# Mutating a minibinder against a Liquorilactobacillus transcriptional regulator

Our target is a transcriptional regulator from Liquorilactobacillus, possibly just one domain of it: METSTFNYIAQIISEYPITDMYIGRLEKEKEITVVKHKELVYLRDNQRAVGRVLKKCITSVGKGVFDNITYDIIYELYLRETAILNLDGIANKTHLSVSQVKKRRQAFFKEVARERGIRI

We start from this 78-residue minibinder: QLNFYERRAALKQEIEDAQALVFNGDDDDDDDDDSDGSDSSSSSGYLSDASIERRIQYKQKRREFFNFMANYDDDELQ

Every structure and every verdict on binding here is predicted, and none is measured.

## Trial 1: isoleucine in place of Phe23, asparagine in place of Asp33 and Gly45

We compare each trial with the reference, the best binder so far, initially our starting design. Its Phe23, in the first helix, rests on the target's Ala10 and Tyr78. In its long loop, Asp33 has no regular partner, while Gly45 hydrogen-bonds backbone to backbone with target Asn86.

Computed binding hardly moves, so the reference stays. Ile23 lies against target Phe6, Asn7 and Ala10, and Asn33 remains free. Asn45 keeps the backbone bond and reaches target Gly89 and Asn92, but hydrogen bonds lost elsewhere may offset this.

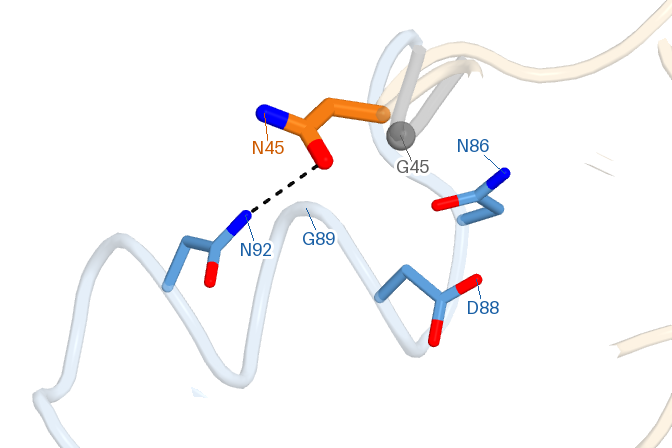
Asparagine in place of Gly45 near target Asn86, Asp88, Gly89 and Asn92, with the old side chain gray, the new orange and target residues blue. Each close-up shows one of several predicted models, with close polar atoms joined by dashes; some don't hold up in repeat predictions, and the text doesn't count them.

## Trial 2: valine in place of Asp26

Asp26, in the binder's first helix, makes no lasting contact with the target. Predicted affinity is about the same. The valine only grazes target Phe6 and Arg105, probably burying too little surface to matter.

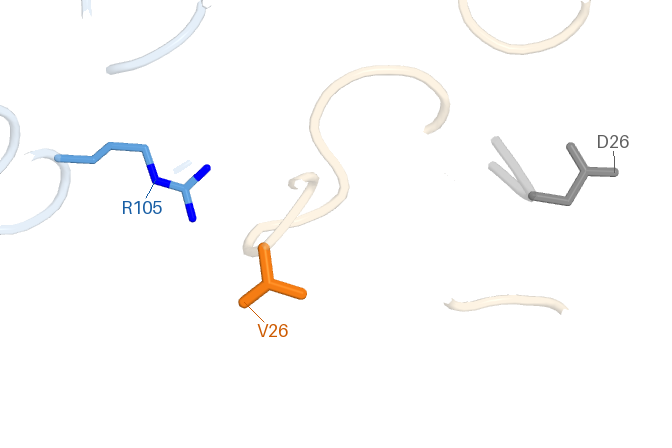
Valine in place of Asp26 near target Arg105, with the old binder overlaid on the new pose.

## Trial 3: glutamine in place of Gly45, leucine in place of Phe65, tryptophan in place of Tyr72

Gly45 holds that backbone bond to target Asn86, and Phe65, in the binder's second helix, brushes target Glu39. Tyr72, in the tail, lies against target Thr33 and Lys36, hydrogen-bonding to the threonine.

The modelled interface deteriorates, and we discard the variant. With no reliable placement of the binder, we cannot read new contacts or single out a mutation.

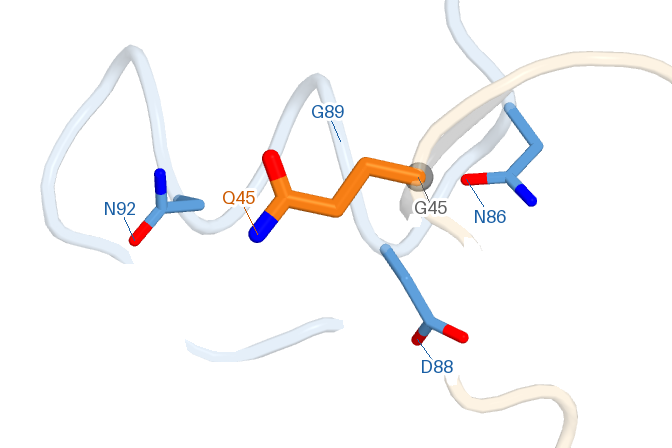
Glutamine in place of Gly45, with target Asn86, Asp88, Gly89 and Asn92.

## Trial 4: glutamine in place of Asp32

Asp32 sits in the binder's long loop without a steady partner. The calculation is indifferent to the mutation. Gln32 is equally unengaged, and new hydrogen bonds from binder Ser43 to target Asn86 and Asp88 bring no clear advantage.

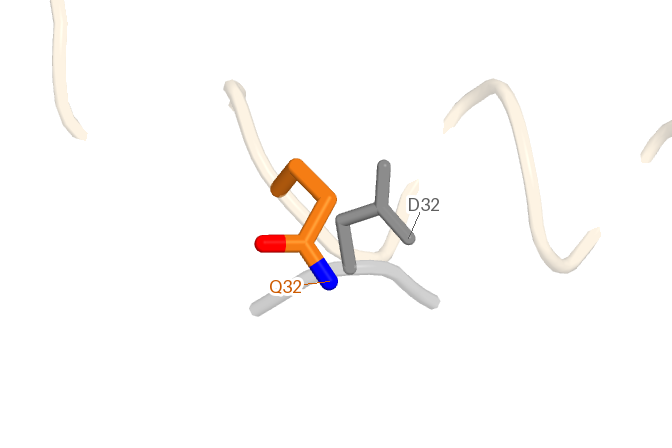
Glutamine in place of Asp32, with the old binder overlaid on the new pose and no target residue nearby.

## Trial 5: phenylalanine in place of Lys59, tyrosine in place of Phe66, lysine in place of Tyr72

On the binder's second helix, Lys59 hydrogen-bonds to the backbone of target Glu81, and Phe66 leans on target Tyr22 and Arg25. Tyr72 contacts target Thr33 and Lys36.

Computed binding goes down sharply, and no trustworthy pose emerges. Phenylalanine cannot supply lysine's side-chain hydrogen bond, but this trial alone cannot assign blame.

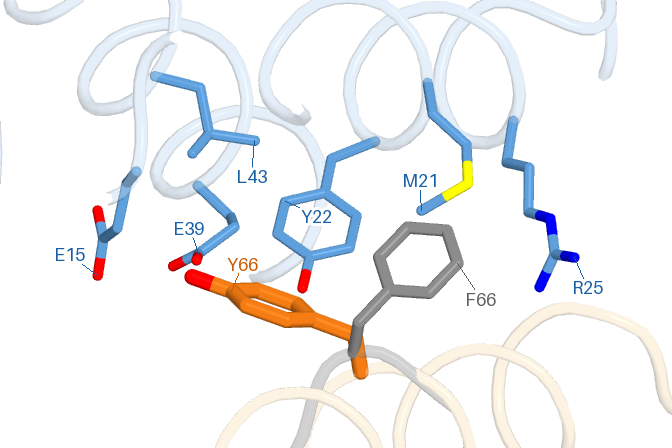
Tyrosine in place of Phe66, overlaid on the earlier design's pose, near target Glu15, Tyr22, Arg25 and Glu39.

## Trial 6: valine in place of Asp36, tyrosine in place of Phe66, lysine in place of Tyr72

We repeat two of those mutations, this time leaving Lys59 intact and changing Asp36, a binder loop residue that skims target Lys102.

The modelled interface holds level. Tyr66 packs against target Tyr22, Glu39 and Leu43, and hydrogen-bonds to Glu39. Lys72 just reaches target Glu29, and Val36 has no stable contact. Since the shared mutations are tolerated here, suspicion for the previous loss falls on phenylalanine at 59.

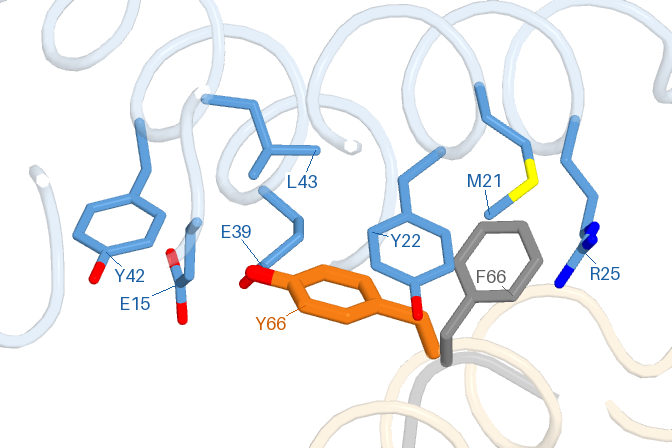
Tyrosine in place of Phe66 among target residues including Tyr22, Arg25, Glu39 and Leu43.

## Trial 7: tyrosine in place of Ser42

Ser42 is another binder loop residue with no consistent target contact. We see no real change in predicted affinity. The tyrosine finds no partner either, so its ring apparently goes unused.

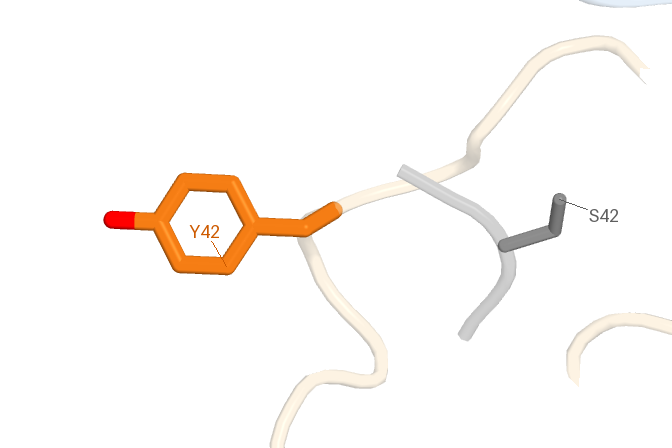
Tyrosine in place of Ser42, with the old binder overlaid on the new pose and no target residue nearby.

## Trial 8: histidine in place of Phe66

We return to the binder ring that leans on target Tyr22 and Arg25. This mutation is neither favored nor disfavored by the calculation. Histidine stays against Tyr22 and hydrogen-bonds to target Glu15, but gives up Arg25, perhaps an even trade of packing for polar contact.

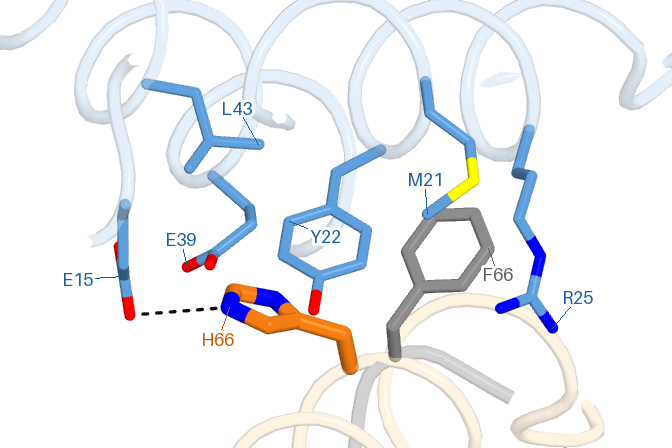
Histidine in place of Phe66 near target Glu15, Tyr22, Arg25 and Glu39.

## Trial 9: phenylalanine in place of Gln19, methionine in place of Ile52 and Asn67

Gln19, in the binder's first helix, hydrogen-bonds to the backbone of target Asn7 and rests on Gln11. In the second helix, Ile52 grazes target Thr82 and Ala83, and Asn67 hydrogen-bonds to target Arg25.

Computed binding stays roughly where it is. Phe19 covers target Ala10 and Gln11, Met67 lies along Arg25, and Met52 remains marginal. Nonpolar packing seems to compensate for the lost hydrogen bonds.

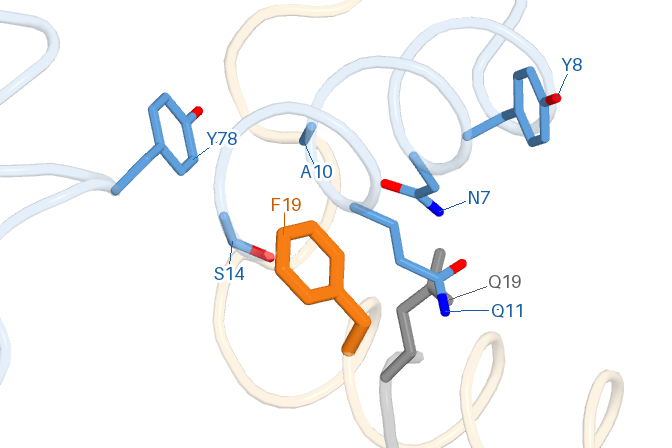
Phenylalanine in place of Gln19 near target Asn7, Ala10 and Gln11.

## Trial 10: asparagine in place of Asp33

Here we isolate a mutation from the first trial, at a binder loop position with no regular partner. The modelled interface is essentially unchanged. Asn33 also stays clear of the target, suggesting that this charge matters little.

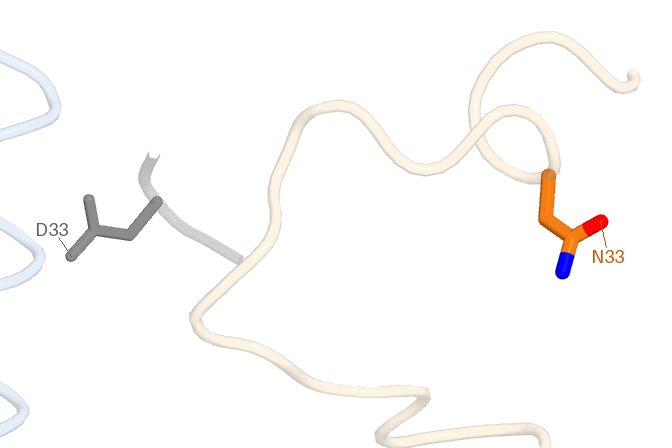
Asparagine in place of Asp33, with the old binder overlaid on the new pose and no target residue nearby.

## Trial 11: tyrosine in place of Phe23, glycine in place of Asp28, threonine in place of Tyr72

Binder Phe23 rests on target Ala10 and Tyr78, Asp28 in the same helix is unengaged, and Tyr72 meets target Thr33 and Lys36.

Predicted affinity is much as before. Tyr23 preserves the ring's contacts, and Gly28 gains none. Thr72 bonds through its backbone to target Lys36, while binder Asp74 settles against target Thr33, so the tail seems able to rearrange.

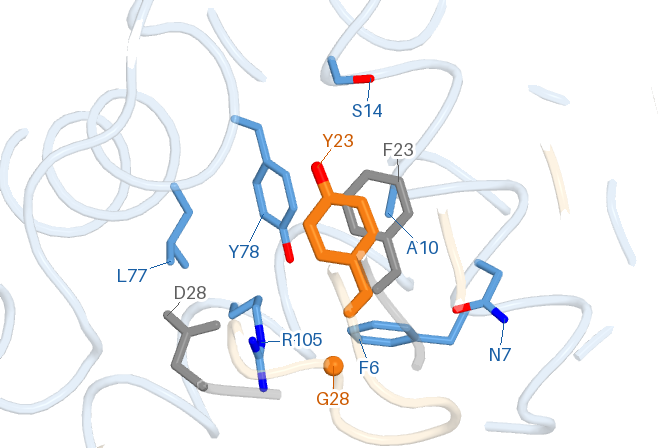
Tyrosine in place of Phe23 and glycine in place of Asp28, with target Ala10, Tyr78 and Arg105.

## Trial 12: glutamate in place of Gln19, leucine in place of Tyr46, serine in place of Ala70

Binder Gln19 contacts target Asn7 and Gln11. Tyr46, in the loop, lies on target Leu85 and bonds through its backbone to Asn86. Ala70, in the second helix, makes a backbone hydrogen bond to target Lys36.

The combination is disfavored by the calculation, which leaves the binder's position uncertain. A new charge at 19 or the missing ring at 46 could be responsible, but we cannot separate the three mutations.

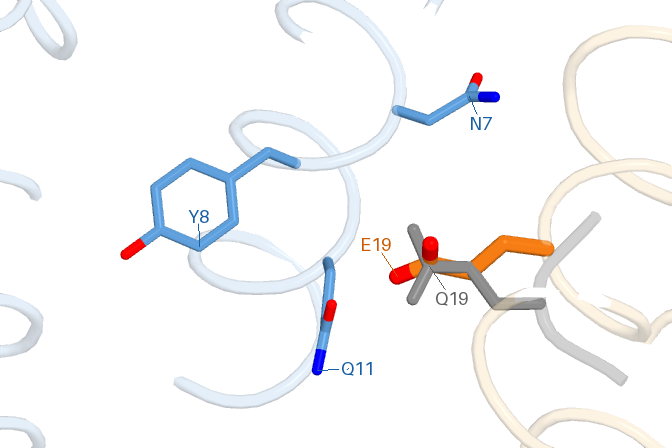
Glutamate in place of Gln19, with target Asn7, Tyr8 and Gln11.

## Trial 13: alanine in place of Lys59

Now we change only the binder lysine that hydrogen-bonds to the backbone of target Glu81. Computed binding goes down, and the model offers no dependable pose. Alanine, like phenylalanine, lacks a side-chain donor, so we infer that lysine's long reach and charged tip help anchor this helix.

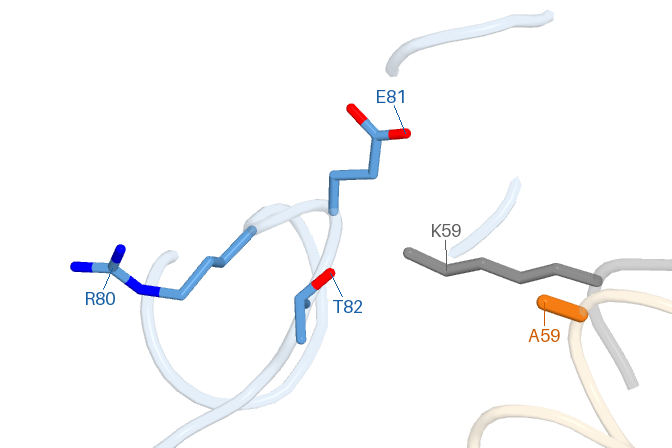
Alanine in place of Lys59, with target Arg80, Glu81 and Thr82.

## Trial 14: glycine in place of Asp36

Binder Asp36 has only a glancing contact with target Lys102. The calculation shows no preference. Glycine loses that contact, as valine does, so it probably contributes little.

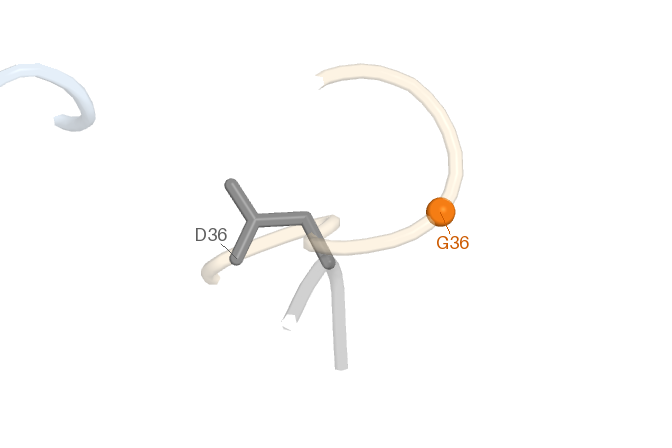
Glycine in place of Asp36, with the old binder overlaid on the new pose and no target residue nearby.

## Trial 15: alanine in place of Phe4, phenylalanine in place of Tyr46, tryptophan in place of Lys59

Phe4, early in the binder's first helix, sits against target Val35. Tyr46 contacts target Leu85 and Asn86, and Lys59 reaches target Glu81.

Predicted affinity is lower, with no convincing docking. This fits the other losses of Lys59, although either accompanying mutation may contribute.

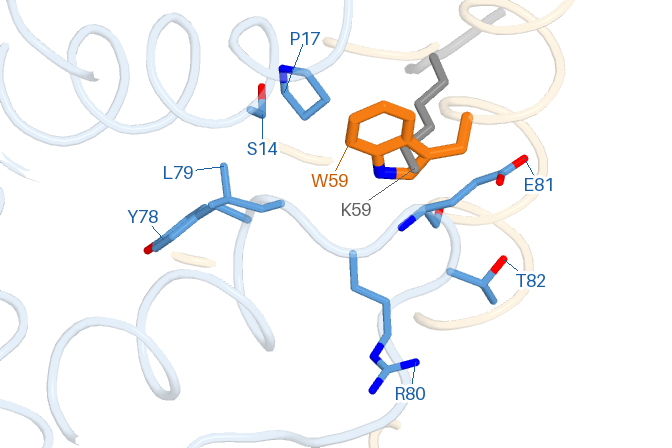
Tryptophan in place of Lys59 near target Ser14, Tyr78, Glu81 and Thr82.

## Trial 16: aspartate in place of Met69

Met69, in the binder's second helix, packs against target Glu39. With aspartate, the modelled interface deteriorates and the pose becomes unreliable. The likely reason is that we lose a long nonpolar side chain and put one negative charge beside another.

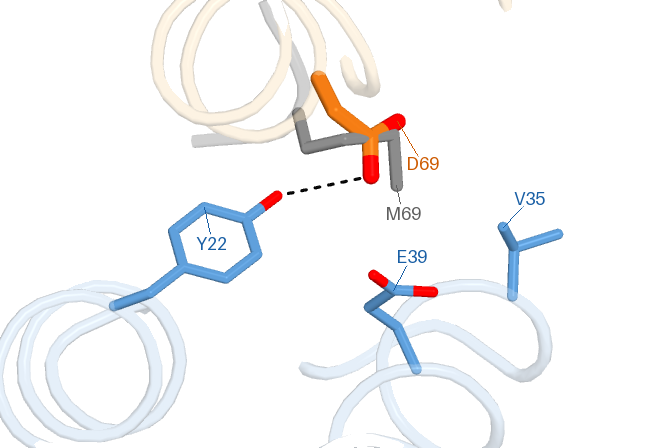
Aspartate in place of Met69, with target Tyr22, Val35 and Glu39.

## Trial 17: arginine in place of Phe66

Once more we replace the binder ring that rests on target Tyr22 and Arg25. Computed binding goes up by a wide margin, and this variant becomes the reference.

Arg66 packs against target Ile18 and Tyr22, while binder Met69 gains Tyr22 and Ala70 gains Arg25. Some polar links disappear, including the salt bridge from binder Arg8 to target Glu39.

The contacts alone hardly explain so large a gain. With target Glu15 and Glu39 nearby, a full positive charge plausibly suits this site, offering something that phenylalanine, tyrosine and a mostly neutral histidine lack.

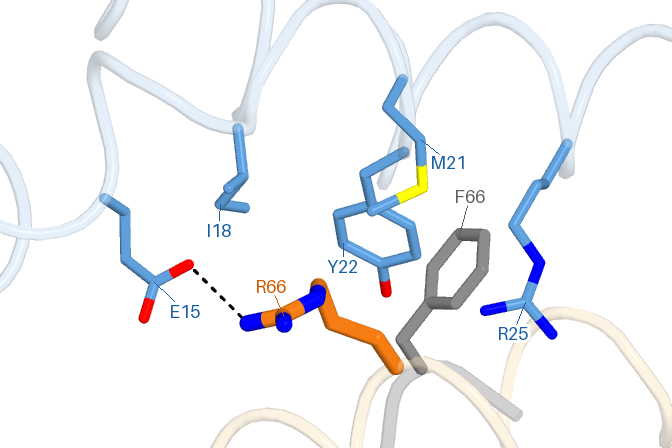
Arginine in place of Phe66 near target Glu15, Ile18, Tyr22 and Arg25.

## Trial 18: leucine in place of Arg62, valine in place of Ala70, asparagine in place of Asp73

In the new reference, binder Arg62 lies against target Glu15 and forms a salt bridge with it. Ala70 touches target Arg25, and Asp73, in the tail, has no steady partner.

Predicted affinity is higher again, so we carry all three mutations forward. Leu62 spreads over target Gln11, Ser14 and Glu15. Val70 nestles against target Tyr22, Arg25 and Leu26, with a backbone bond to Lys36, while Asn73 stays free. Binder Lys59 switches to the backbones of target Ser14 and Tyr78. Fuller nonpolar packing is a plausible explanation, though no mutation earns individual credit.

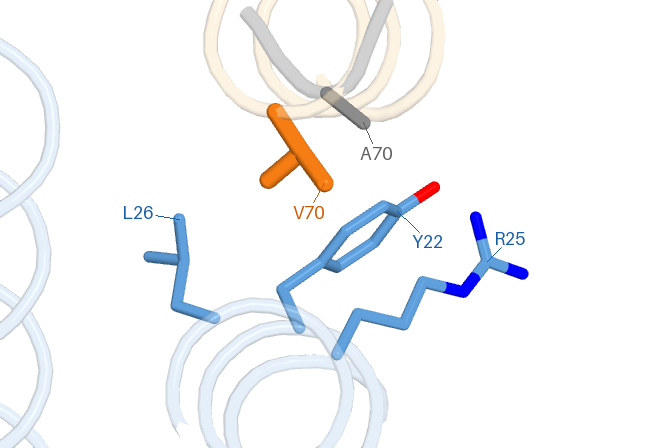
Valine in place of Ala70, with target Tyr22, Arg25 and Leu26.

## Trial 19: glycine in place of Asp28

Asp28, in the binder's first helix, now brushes target Lys102. Computed binding is about level, and we keep the reference. Gly28 remains just as peripheral, and binder Asp29 pairs with target Arg105 without evident benefit.

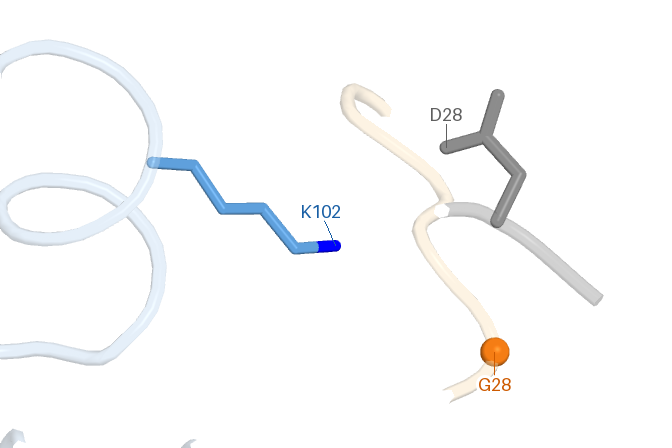
Glycine in place of Asp28, with target Lys102.

## The resulting design

The best design overall comes from trial 18, carrying Leu62, Arg66, Val70 and Asn73. Its interface is confidently modelled, and its predicted affinity is far higher than at the start.

Here is its sequence: QLNFYERRAALKQEIEDAQALVFNGDDDDDDDDDSDGSDSSSSSGYLSDASIERRIQYKQKLREFRNFMVNYNDDELQ

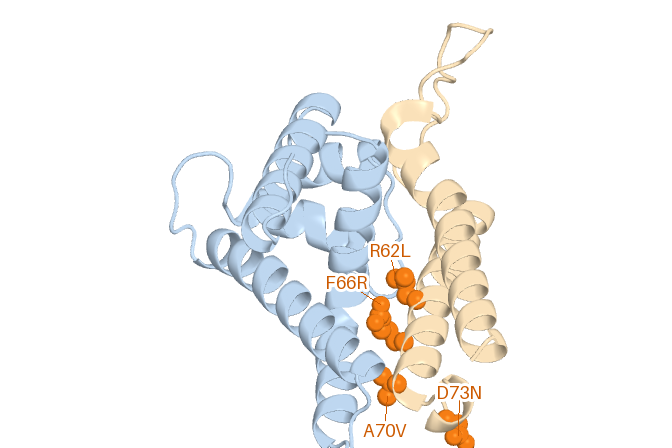
The final complex, with the target pale blue, the binder pale orange and side chains that differ from the start as orange spheres.

## What this target wants from a binder

The predictions favor a second helix that combines positive charge with nonpolar packing. Arginine at binder position 66 is the clearest gain: in the final model it forms salt bridges with target Glu15 and Glu39 and packs against Tyr22 and Leu43. Position 59 favors lysine, able to donate hydrogen bonds to the target's backbone, and 69 favors methionine over aspartate. Leucine at 62 and valine at 70 are favored as part of a group with Asn73.

The model also retains binder Gly45, Tyr46 and Leu47 along target residues Ala83 to Asn86, with backbone hydrogen bonds and nonpolar packing. Binder position 23 accepts several hydrophobic side chains against target Ala10.

The calculations argue against removing Lys59 or putting an acid at 69 beside target Glu39, and they offer little reward for changing loop residues that scarcely reach the target.